Biochemist: The target is a DUF1104 domain-containing protein from Campylobacterales, possibly just one domain of it, and the binder is a nanobody.

Target: MKKKIILFFLITSFVFAKVDYSEMSTQELIAIMGYVKDKNKKQFVRELNSRTSTMSEKEKQNYKNNLPKLNK

Starting nanobody: QVQLVESGGGPVEAGGSLRLSCAASGRNVRNYAKAWFRQAPGKEREFLSVLFASGYPASIADSVKGRFTMSRDPAKITVYLQMNGLKPEDTAVYYCAALPPDRLVGFPLPGKYDDWGQGTQVTVSS

Predicted starting complex, target first:
């Protein structure tokens, strides 16, 4: 019983460590432009780009201001 | 209005560890980003880390990357700062602060935060 409980907890913890950008708000995605690790950058840019058509004017301005941070 | 109360500071020897807590309360407090800052004597407040409402892992300042880790409780109202490998340079008052969702792009800037705790002193002796 202990071994099964420990293994289940470890598996669950590993799954919860994965970043899911689809659950972040557009404001959060814009705020972290430039702070995303290279290994996650493709997934991040895909999600961010899916939001551009629904951004508010303030969000668009912040997005534009942060674009240079993605070119690293 | 959000109220923030830090705890867990104190004296510690170099190489030691401390865990700071910040209890948050107020309307919609779960939707606020929570951040840790510190202020050493004669210096400006330094951004350390932020945790967004979504739970996205914190942006961590380079000066403490690899040593400090930010987390929160399951109810999303208490945030923690685990500080390992402490150095005398880490001596400061540590502050918890909260940022509403419409100001998130300003997260590294102390001037963008309206809600601050009273601070907890961390003193690292050599």
């Amino acid at each position: 019983m202990k071994k099964k409980i420990i293994l289940f907890f470890l598996i669950t913890s590993f799954v919860f460590a994965k970043v899911d950008y689809s659950e972040m708000s557009t404001q959060e995605l814009i705020a972290i432009m430039g702070y995303v690790k290279d290994k996650n950058k493709k997934q991040f840019v895909r999600e961010l780009n899916s939001r551009t058509s629904t951004m508010s004017e303030k969000e668009k301005q912040n997005y534009k201001n942060n674009l240079p941070k993605l070119n690293k | 209005q959000v109220q923030l109360v830090e705890s867990g500071g104190g004296p510690v020897e170099a190489g030691g560890s401390l865990r700071l807590s910040c209890a948050a309360s107020g309307r919609n407090v779960r939707n606020y980003a929570k951040a840790w800052f510190r202020q050493a004597p004669g210096k400006e407040r330094e951004f350390l880390s932020v945790l967004f409402a979504s739970g996205y892992p914190a942006s961590i300042a380079d000066s403490v990357k690899g040593r400090f880790t930010m987390s929160r409780d399951p109810a999303k109202i208490t945030v923690y700062l685990q500080m390992n490998g402490l150095k005398p340079e880490d001596t400061a008052v540590y502050y918890c602060a909260a940022l509403p969702p419409d100001r998130l792009v300003g997260f590294p800037l102390p001037g963008k935060y309206d809600d601050w705790g009273q601070g907890t002193q961390v003193t690292v002796s050599s």

With both chains numbered sequentially, where is the site?

Structural biologist: It is mostly helical, including target Tyr21, Gln27, Glu28, Ala31, Ile32 and Asn62, with Val19, Met24 and Tyr35 in loops. The nanobody meets it with CDR2 and CDR3. Every structure and effect here comes from a computed prediction of the interface, not a measurement.

Biochemist: Is the nanobody mutation p.Leu104Val, in CDR3, favourable for binding?

Structural biologist: It is predicted to be neutral. Valine, like leucine, rests against target Gln27 and Glu28, so the shorter side chain seems sufficient. The starting design remains the baseline.

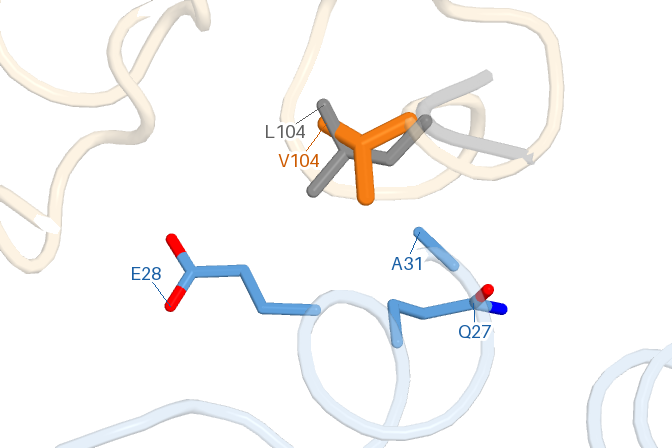
Close-up of p.Leu104Val by target Gln27, Glu28 and Ala31, with the old side chain gray, the new one orange and target residues blue. Here and below, any dashes link polar atoms that lie close in one sampled model; the text follows the consensus of the predictions, so the two can differ.

Biochemist: Does p.Phe107Glu, also in CDR3, help or hurt?

Structural biologist: It hurts predicted binding badly. Phenylalanine lies against target Ala31 and Tyr35, whereas the glutamate candidate cannot be placed reliably. A charge probably suits that nonpolar patch poorly.

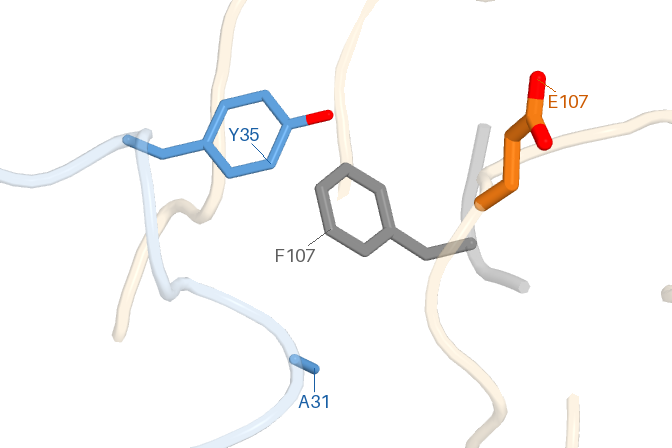
The p.Phe107Glu variant laid onto the earlier pose, with target Ala31 and Tyr35.

Biochemist: True or false: p.Asp102Asn in CDR3 changes binding very little.

Structural biologist: True, as modelled. Both residues only graze target Gln27 and Lys58, so the charge seems dispensable here. Binder Phe52 loses contact with target Ala31 at no evident cost. The baseline stays.

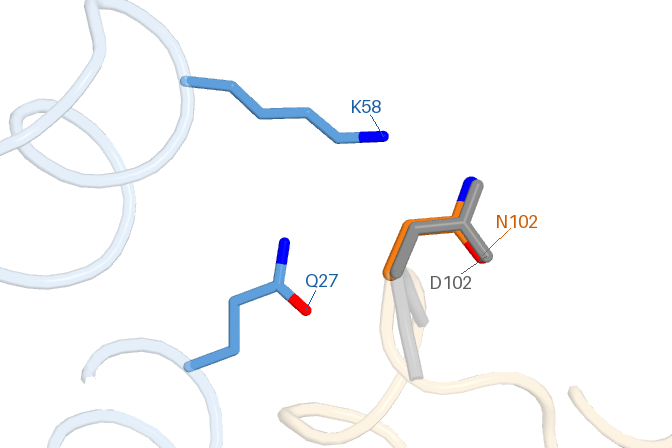
Close-up of p.Asp102Asn with target Gln27 and Lys58.

Biochemist: How does p.Lys34Arg in CDR1 affect affinity?

Structural biologist: Predicted affinity increases, and this candidate becomes the baseline. Neither positively charged side chain touches the target consistently, so the contacts do not explain the gain.

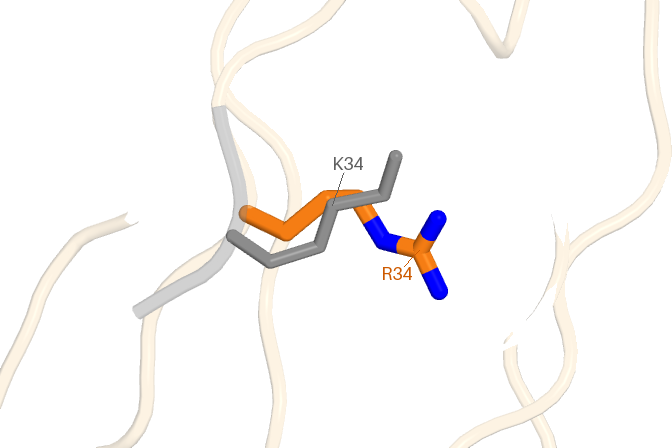
Close-up of p.Lys34Arg, with no target residue near enough to draw.

Biochemist: Is p.Tyr56His in CDR2 a favourable change?

Structural biologist: It is neutral in the prediction, and tyrosine stays. Tyrosine touches target Val19, Tyr21, Met24 and Ile32, while histidine keeps only Met24. Binder Val105 also leaves target Ala31. Evidently not all of those contacts are essential.

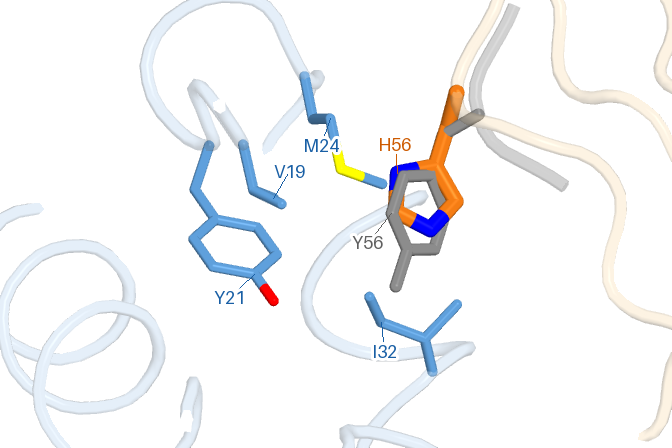
Close-up of p.Tyr56His with target Val19, Tyr21, Met24 and Ile32.

Biochemist: Next door, does p.Pro57Ala help or hurt?

Structural biologist: It helps predicted binding and joins Arg34 in the baseline. Neither residue makes a lasting target contact. Removing proline's ring may let CDR2 settle more comfortably, but that is conjecture.

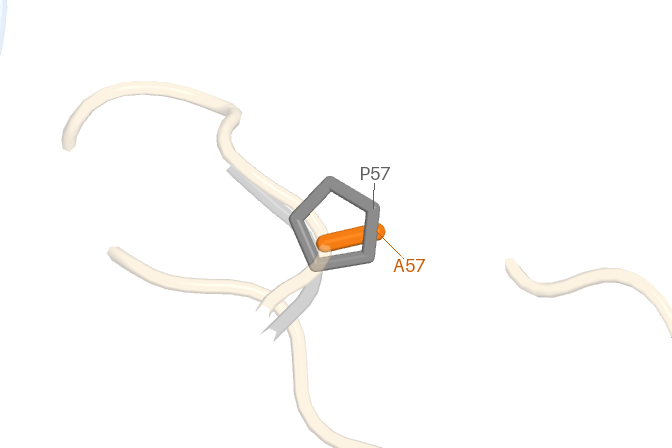
Close-up of p.Pro57Ala, with no target residue within drawing range.

Biochemist: True or false: p.Tyr56Glu makes little difference.

Structural biologist: False; modelled binding deteriorates sharply. The nanobody repositions, and glutamate retains target Val19 and Met24 but loses Tyr21 and Ile32. It also sits near target Glu23, where repulsion between negative charges may add to the penalty.

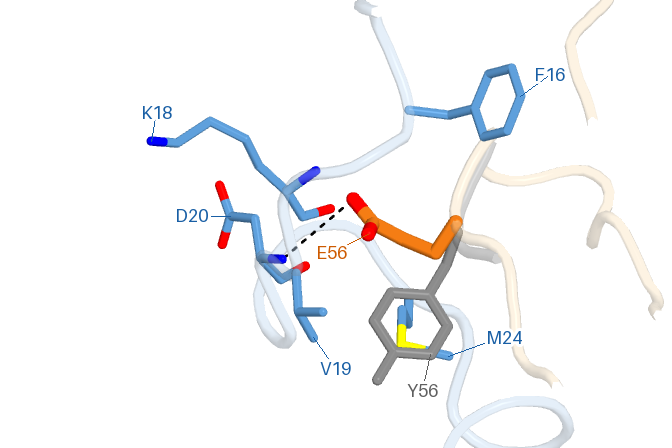
The old binder laid onto the p.Tyr56Glu pose, with target Phe16, Lys18, Val19, Asp20 and Met24.

Biochemist: What does p.Phe52Lys in CDR2 do to affinity?

Structural biologist: Expected affinity falls steeply. In the baseline, the ring nestles among target Met24, Glu28, Ala31 and Ile32; with lysine, no dependable arrangement emerges. Despite the nearby glutamate, this mostly nonpolar spot seems to disfavour a charge.

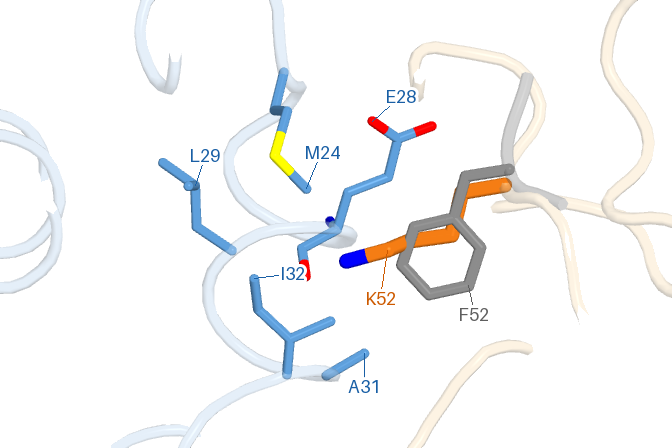
The p.Phe52Lys variant laid onto the earlier pose, with target Met24, Glu28, Leu29, Ala31 and Ile32.

Biochemist: Is p.Tyr56Phe favourable?

Structural biologist: No, it is predicted to be unfavourable. The binder sits differently, and of tyrosine's partners phenylalanine keeps only target Met24. Binder Lys65 moves away from the like-charged target Lys37, without rescuing the candidate. The hydroxyl appears useful, though no hydrogen bond accounts for that.

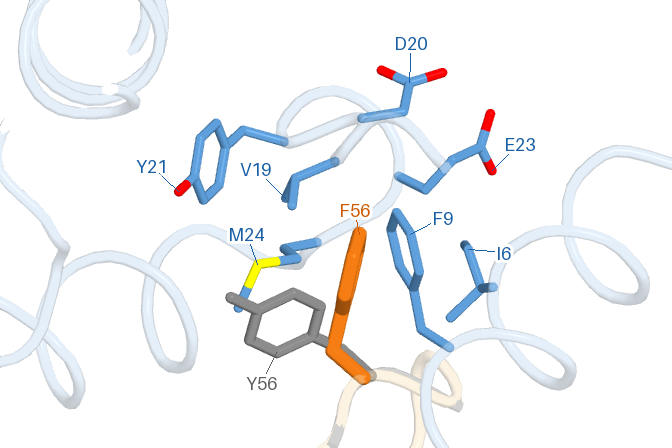
The old binder laid onto the p.Tyr56Phe pose, with target residues including Val19, Tyr21 and Met24.

Biochemist: Does p.Tyr56Gln help or hurt?

Structural biologist: It hurts greatly in the prediction. In an altered orientation, glutamine touches target Met24 and hydrogen-bonds to the backbone of target Lys18, but loses tyrosine's other partners. Since it is uncharged, repulsion cannot be the whole story at this position.

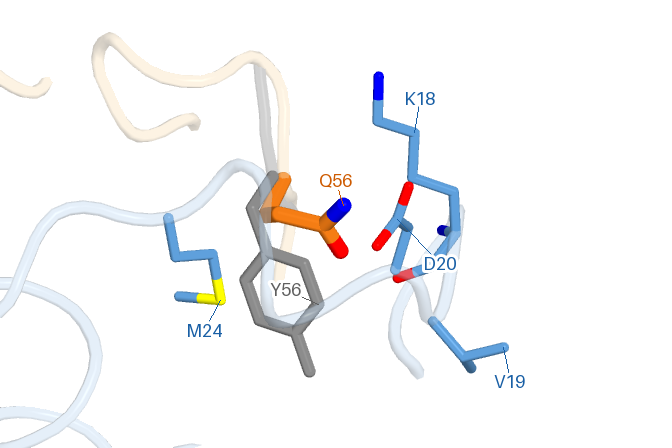
The old binder laid onto the p.Tyr56Gln pose, with target Lys18, Val19, Asp20 and Met24.

Biochemist: True or false: p.Leu104Pro leaves binding much as it is.

Structural biologist: False; computed binding is far weaker. Proline gives up leucine's hold on target Gln27 and Glu28, perhaps by constraining CDR3. Binder Val105 gains target Ile30, but binder Phe52 loses target Met24, and the baseline's salt bridge from binder Asp102 to target Lys58 disappears.

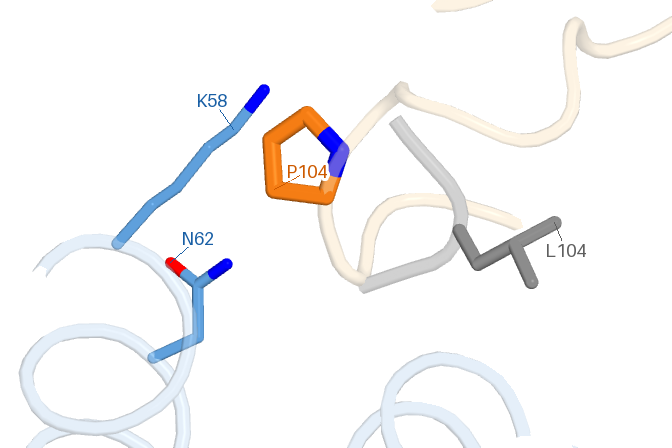
The old binder laid onto the p.Leu104Pro pose, with target Lys58 and Asn62.

Biochemist: And the effect of p.Leu104Ile on affinity?

Structural biologist: Predicted affinity decreases markedly. Isoleucine keeps target Glu28 but loses Gln27. Valine, also branched near the backbone, keeps both and is tolerated, so reaching both may matter more than branching. Still, the drop is large for so small a contact change.

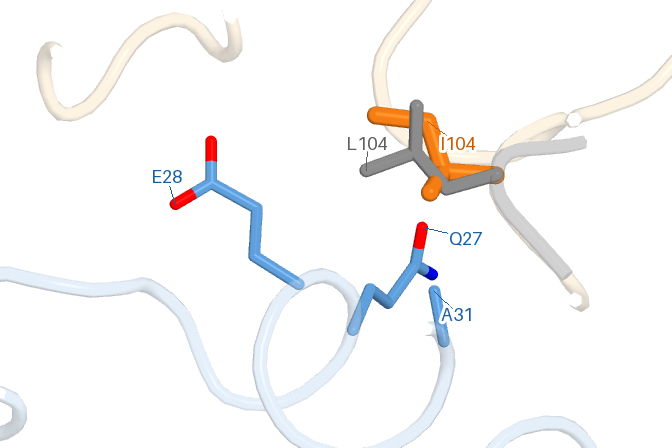
Close-up of p.Leu104Ile with target Gln27, Glu28 and Ala31.

Biochemist: Is p.Ala58Leu in CDR2 favourable?

Structural biologist: Yes, it is predicted to be favourable and enters the baseline. Alanine only brushes target Ile32 and Tyr35. Leucine settles against Tyr35, as does the binder's framework residue Ile60, and covering that ring plausibly explains the gain. Meanwhile binder Phe52 loses target Met24, and binder Lys65 moves clear of target Lys37.

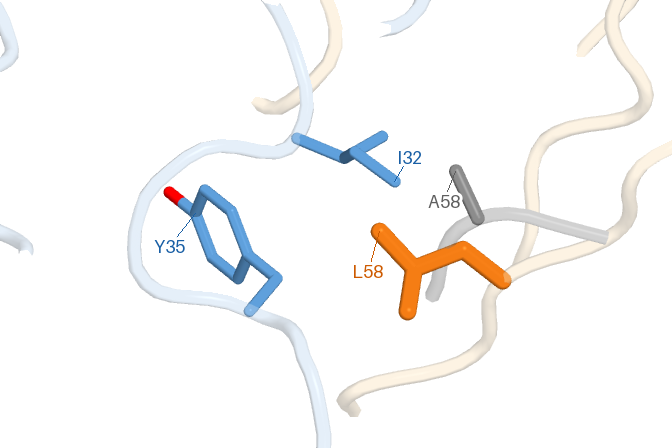
Close-up of p.Ala58Leu with target Ile32 and Tyr35.

Biochemist: Does p.Phe52Tyr help or hurt?

Structural biologist: It hurts modelled binding severely. Either ring touches target Glu28 and Ile32, but binder Val105 and Phe107 both lose target Ala31, although Val105 gains a backbone hydrogen bond to target Asn66. The added hydroxyl may disturb how CDR3 fits alongside.

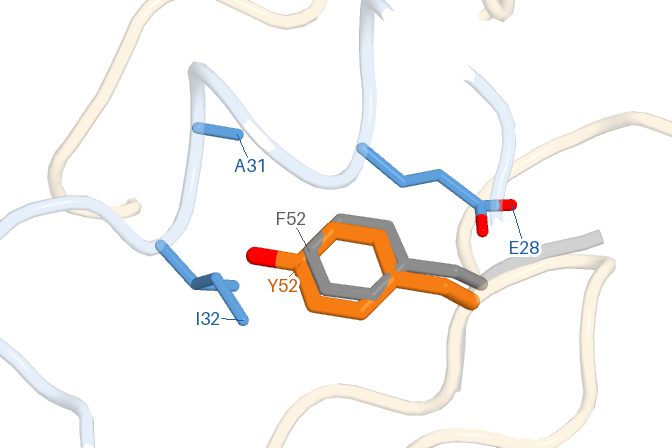
Close-up of p.Phe52Tyr with target Glu28, Ala31 and Ile32.

Biochemist: True or false: p.Leu104Tyr has little effect.

Structural biologist: True, by prediction, so leucine stays. Tyrosine preserves the contacts with target Gln27 and Glu28, and binder Phe52 regains target Ala31. Size seems flexible here provided both partners are reached.

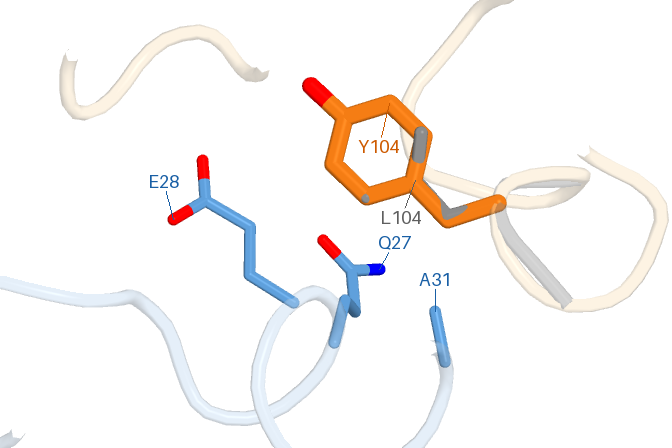
Close-up of p.Leu104Tyr with target Gln27, Glu28 and Ala31.

Biochemist: How does affinity respond to p.Tyr56Ser?

Structural biologist: Expected affinity decreases. Tyrosine now spans target Val19, Met24 and Ile32; serine reaches only Met24, and the nanobody moves. Binder Phe107 gains target Ile32 and binder Pro108 gains target Tyr35, while binder Val105 loses target Ala31. A hydroxyl without the ring seems insufficient.

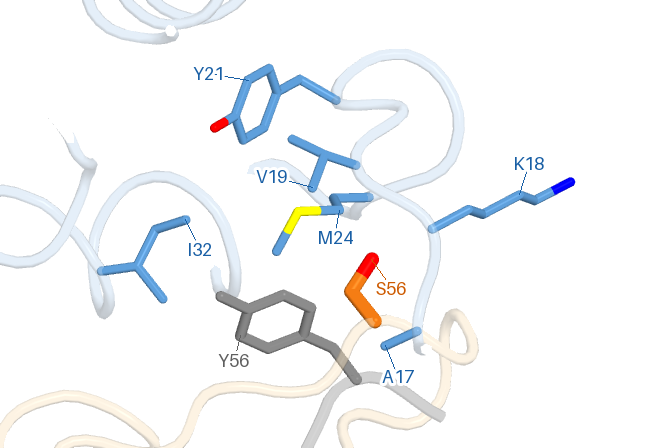
Close-up of p.Tyr56Ser with target residues including Val19, Tyr21, Met24 and Ile32.

Biochemist: Is p.Tyr56Trp a favourable mutation?

Structural biologist: No, the prediction is unfavourable. Tryptophan keeps target Met24 and Ile32 but loses Val19, while binder Phe52 gains target Ala31. Histidine is tolerated with fewer contacts, so I infer a preference for a single ring bearing a polar group.

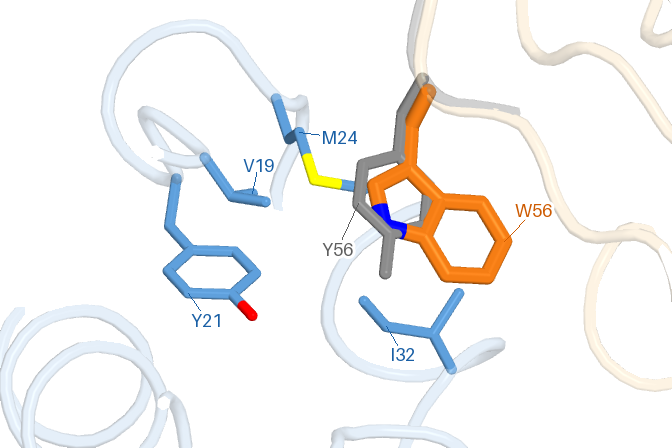
Close-up of p.Tyr56Trp with target Val19, Tyr21, Met24 and Ile32.

Biochemist: Does p.Phe52Pro help or hurt?

Structural biologist: It hurts predicted binding heavily. Phenylalanine's ring meets target Glu28 and Ile32, whereas proline yields no trustworthy placement. It removes the aromatic surface and may also distort CDR2.

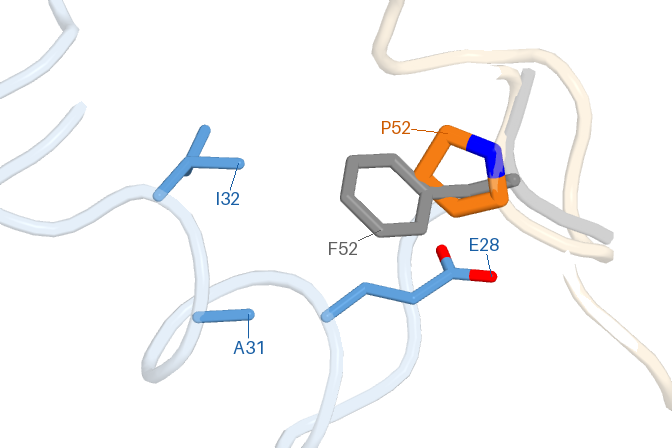
The p.Phe52Pro variant laid onto the earlier pose, with target Glu28, Ala31 and Ile32.

Biochemist: True or false: p.Ser54Tyr in CDR2 hardly alters binding.

Structural biologist: False; predicted binding worsens greatly. Serine touches target Met24 and hydrogen-bonds to target Glu28 through both side chain and backbone. Tyrosine keeps the backbone bond but loses the other two interactions, leaning on target Glu23 as the binder reorients. Binder Phe52 gains target Ala31, yet the bulky ring probably cannot fit where serine does.

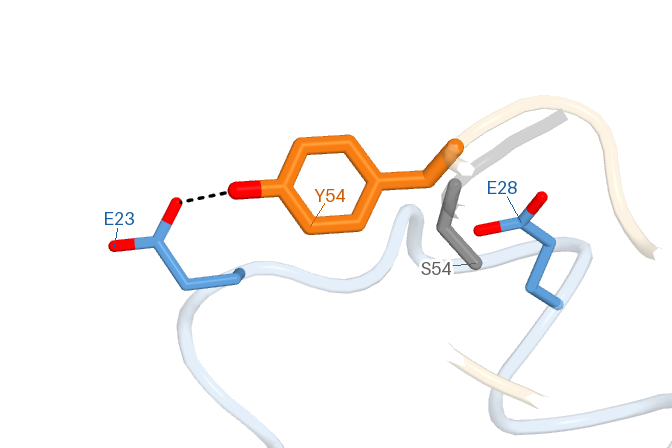
The old binder laid onto the p.Ser54Tyr pose, with target Glu23 and Glu28.

Biochemist: Which design is best overall?

Structural biologist: The one carrying p.Lys34Arg, p.Pro57Ala and p.Ala58Leu. Its interface is confidently modelled, and it is predicted to bind far better than the starting nanobody.

Final nanobody: QVQLVESGGGPVEAGGSLRLSCAASGRNVRNYARAWFRQAPGKEREFLSVLFASGYALSIADSVKGRFTMSRDPAKITVYLQMNGLKPEDTAVYYCAALPPDRLVGFPLPGKYDDWGQGTQVTVSS

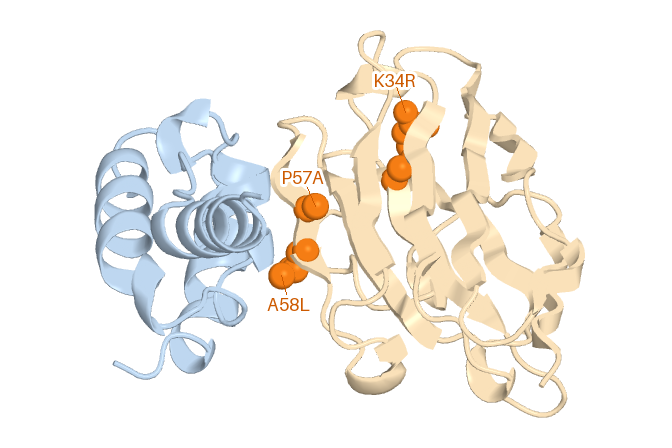
The whole final complex, with the target pale blue, the binder pale orange and side chains that differ from the start as orange spheres.

Biochemist: What does this target want from a binder?

Structural biologist: In CDR2, the predictions favour phenylalanine at 52 against target Glu28 and Ile32, and a small serine at 54 hydrogen-bonding to Glu28, supported by the backbone of binder Ala53. Position 56 suits tyrosine, or histidine, beside target Met24. Binder Leu58, Ile60 and Phe107 give target Tyr35 nonpolar cover, while binder Val105 meets target Ala31 and Asn62. Position 104 should reach target Gln27 and Glu28, as leucine, valine and tyrosine do. Binder Arg34 and Ala57 are favoured without direct contact.

The predictions argue against lysine, proline or even tyrosine at 52, bulk at 54, and proline or isoleucine at 104. They also disfavour glutamate at 56 or 107, and glutamine, serine, phenylalanine or tryptophan at 56.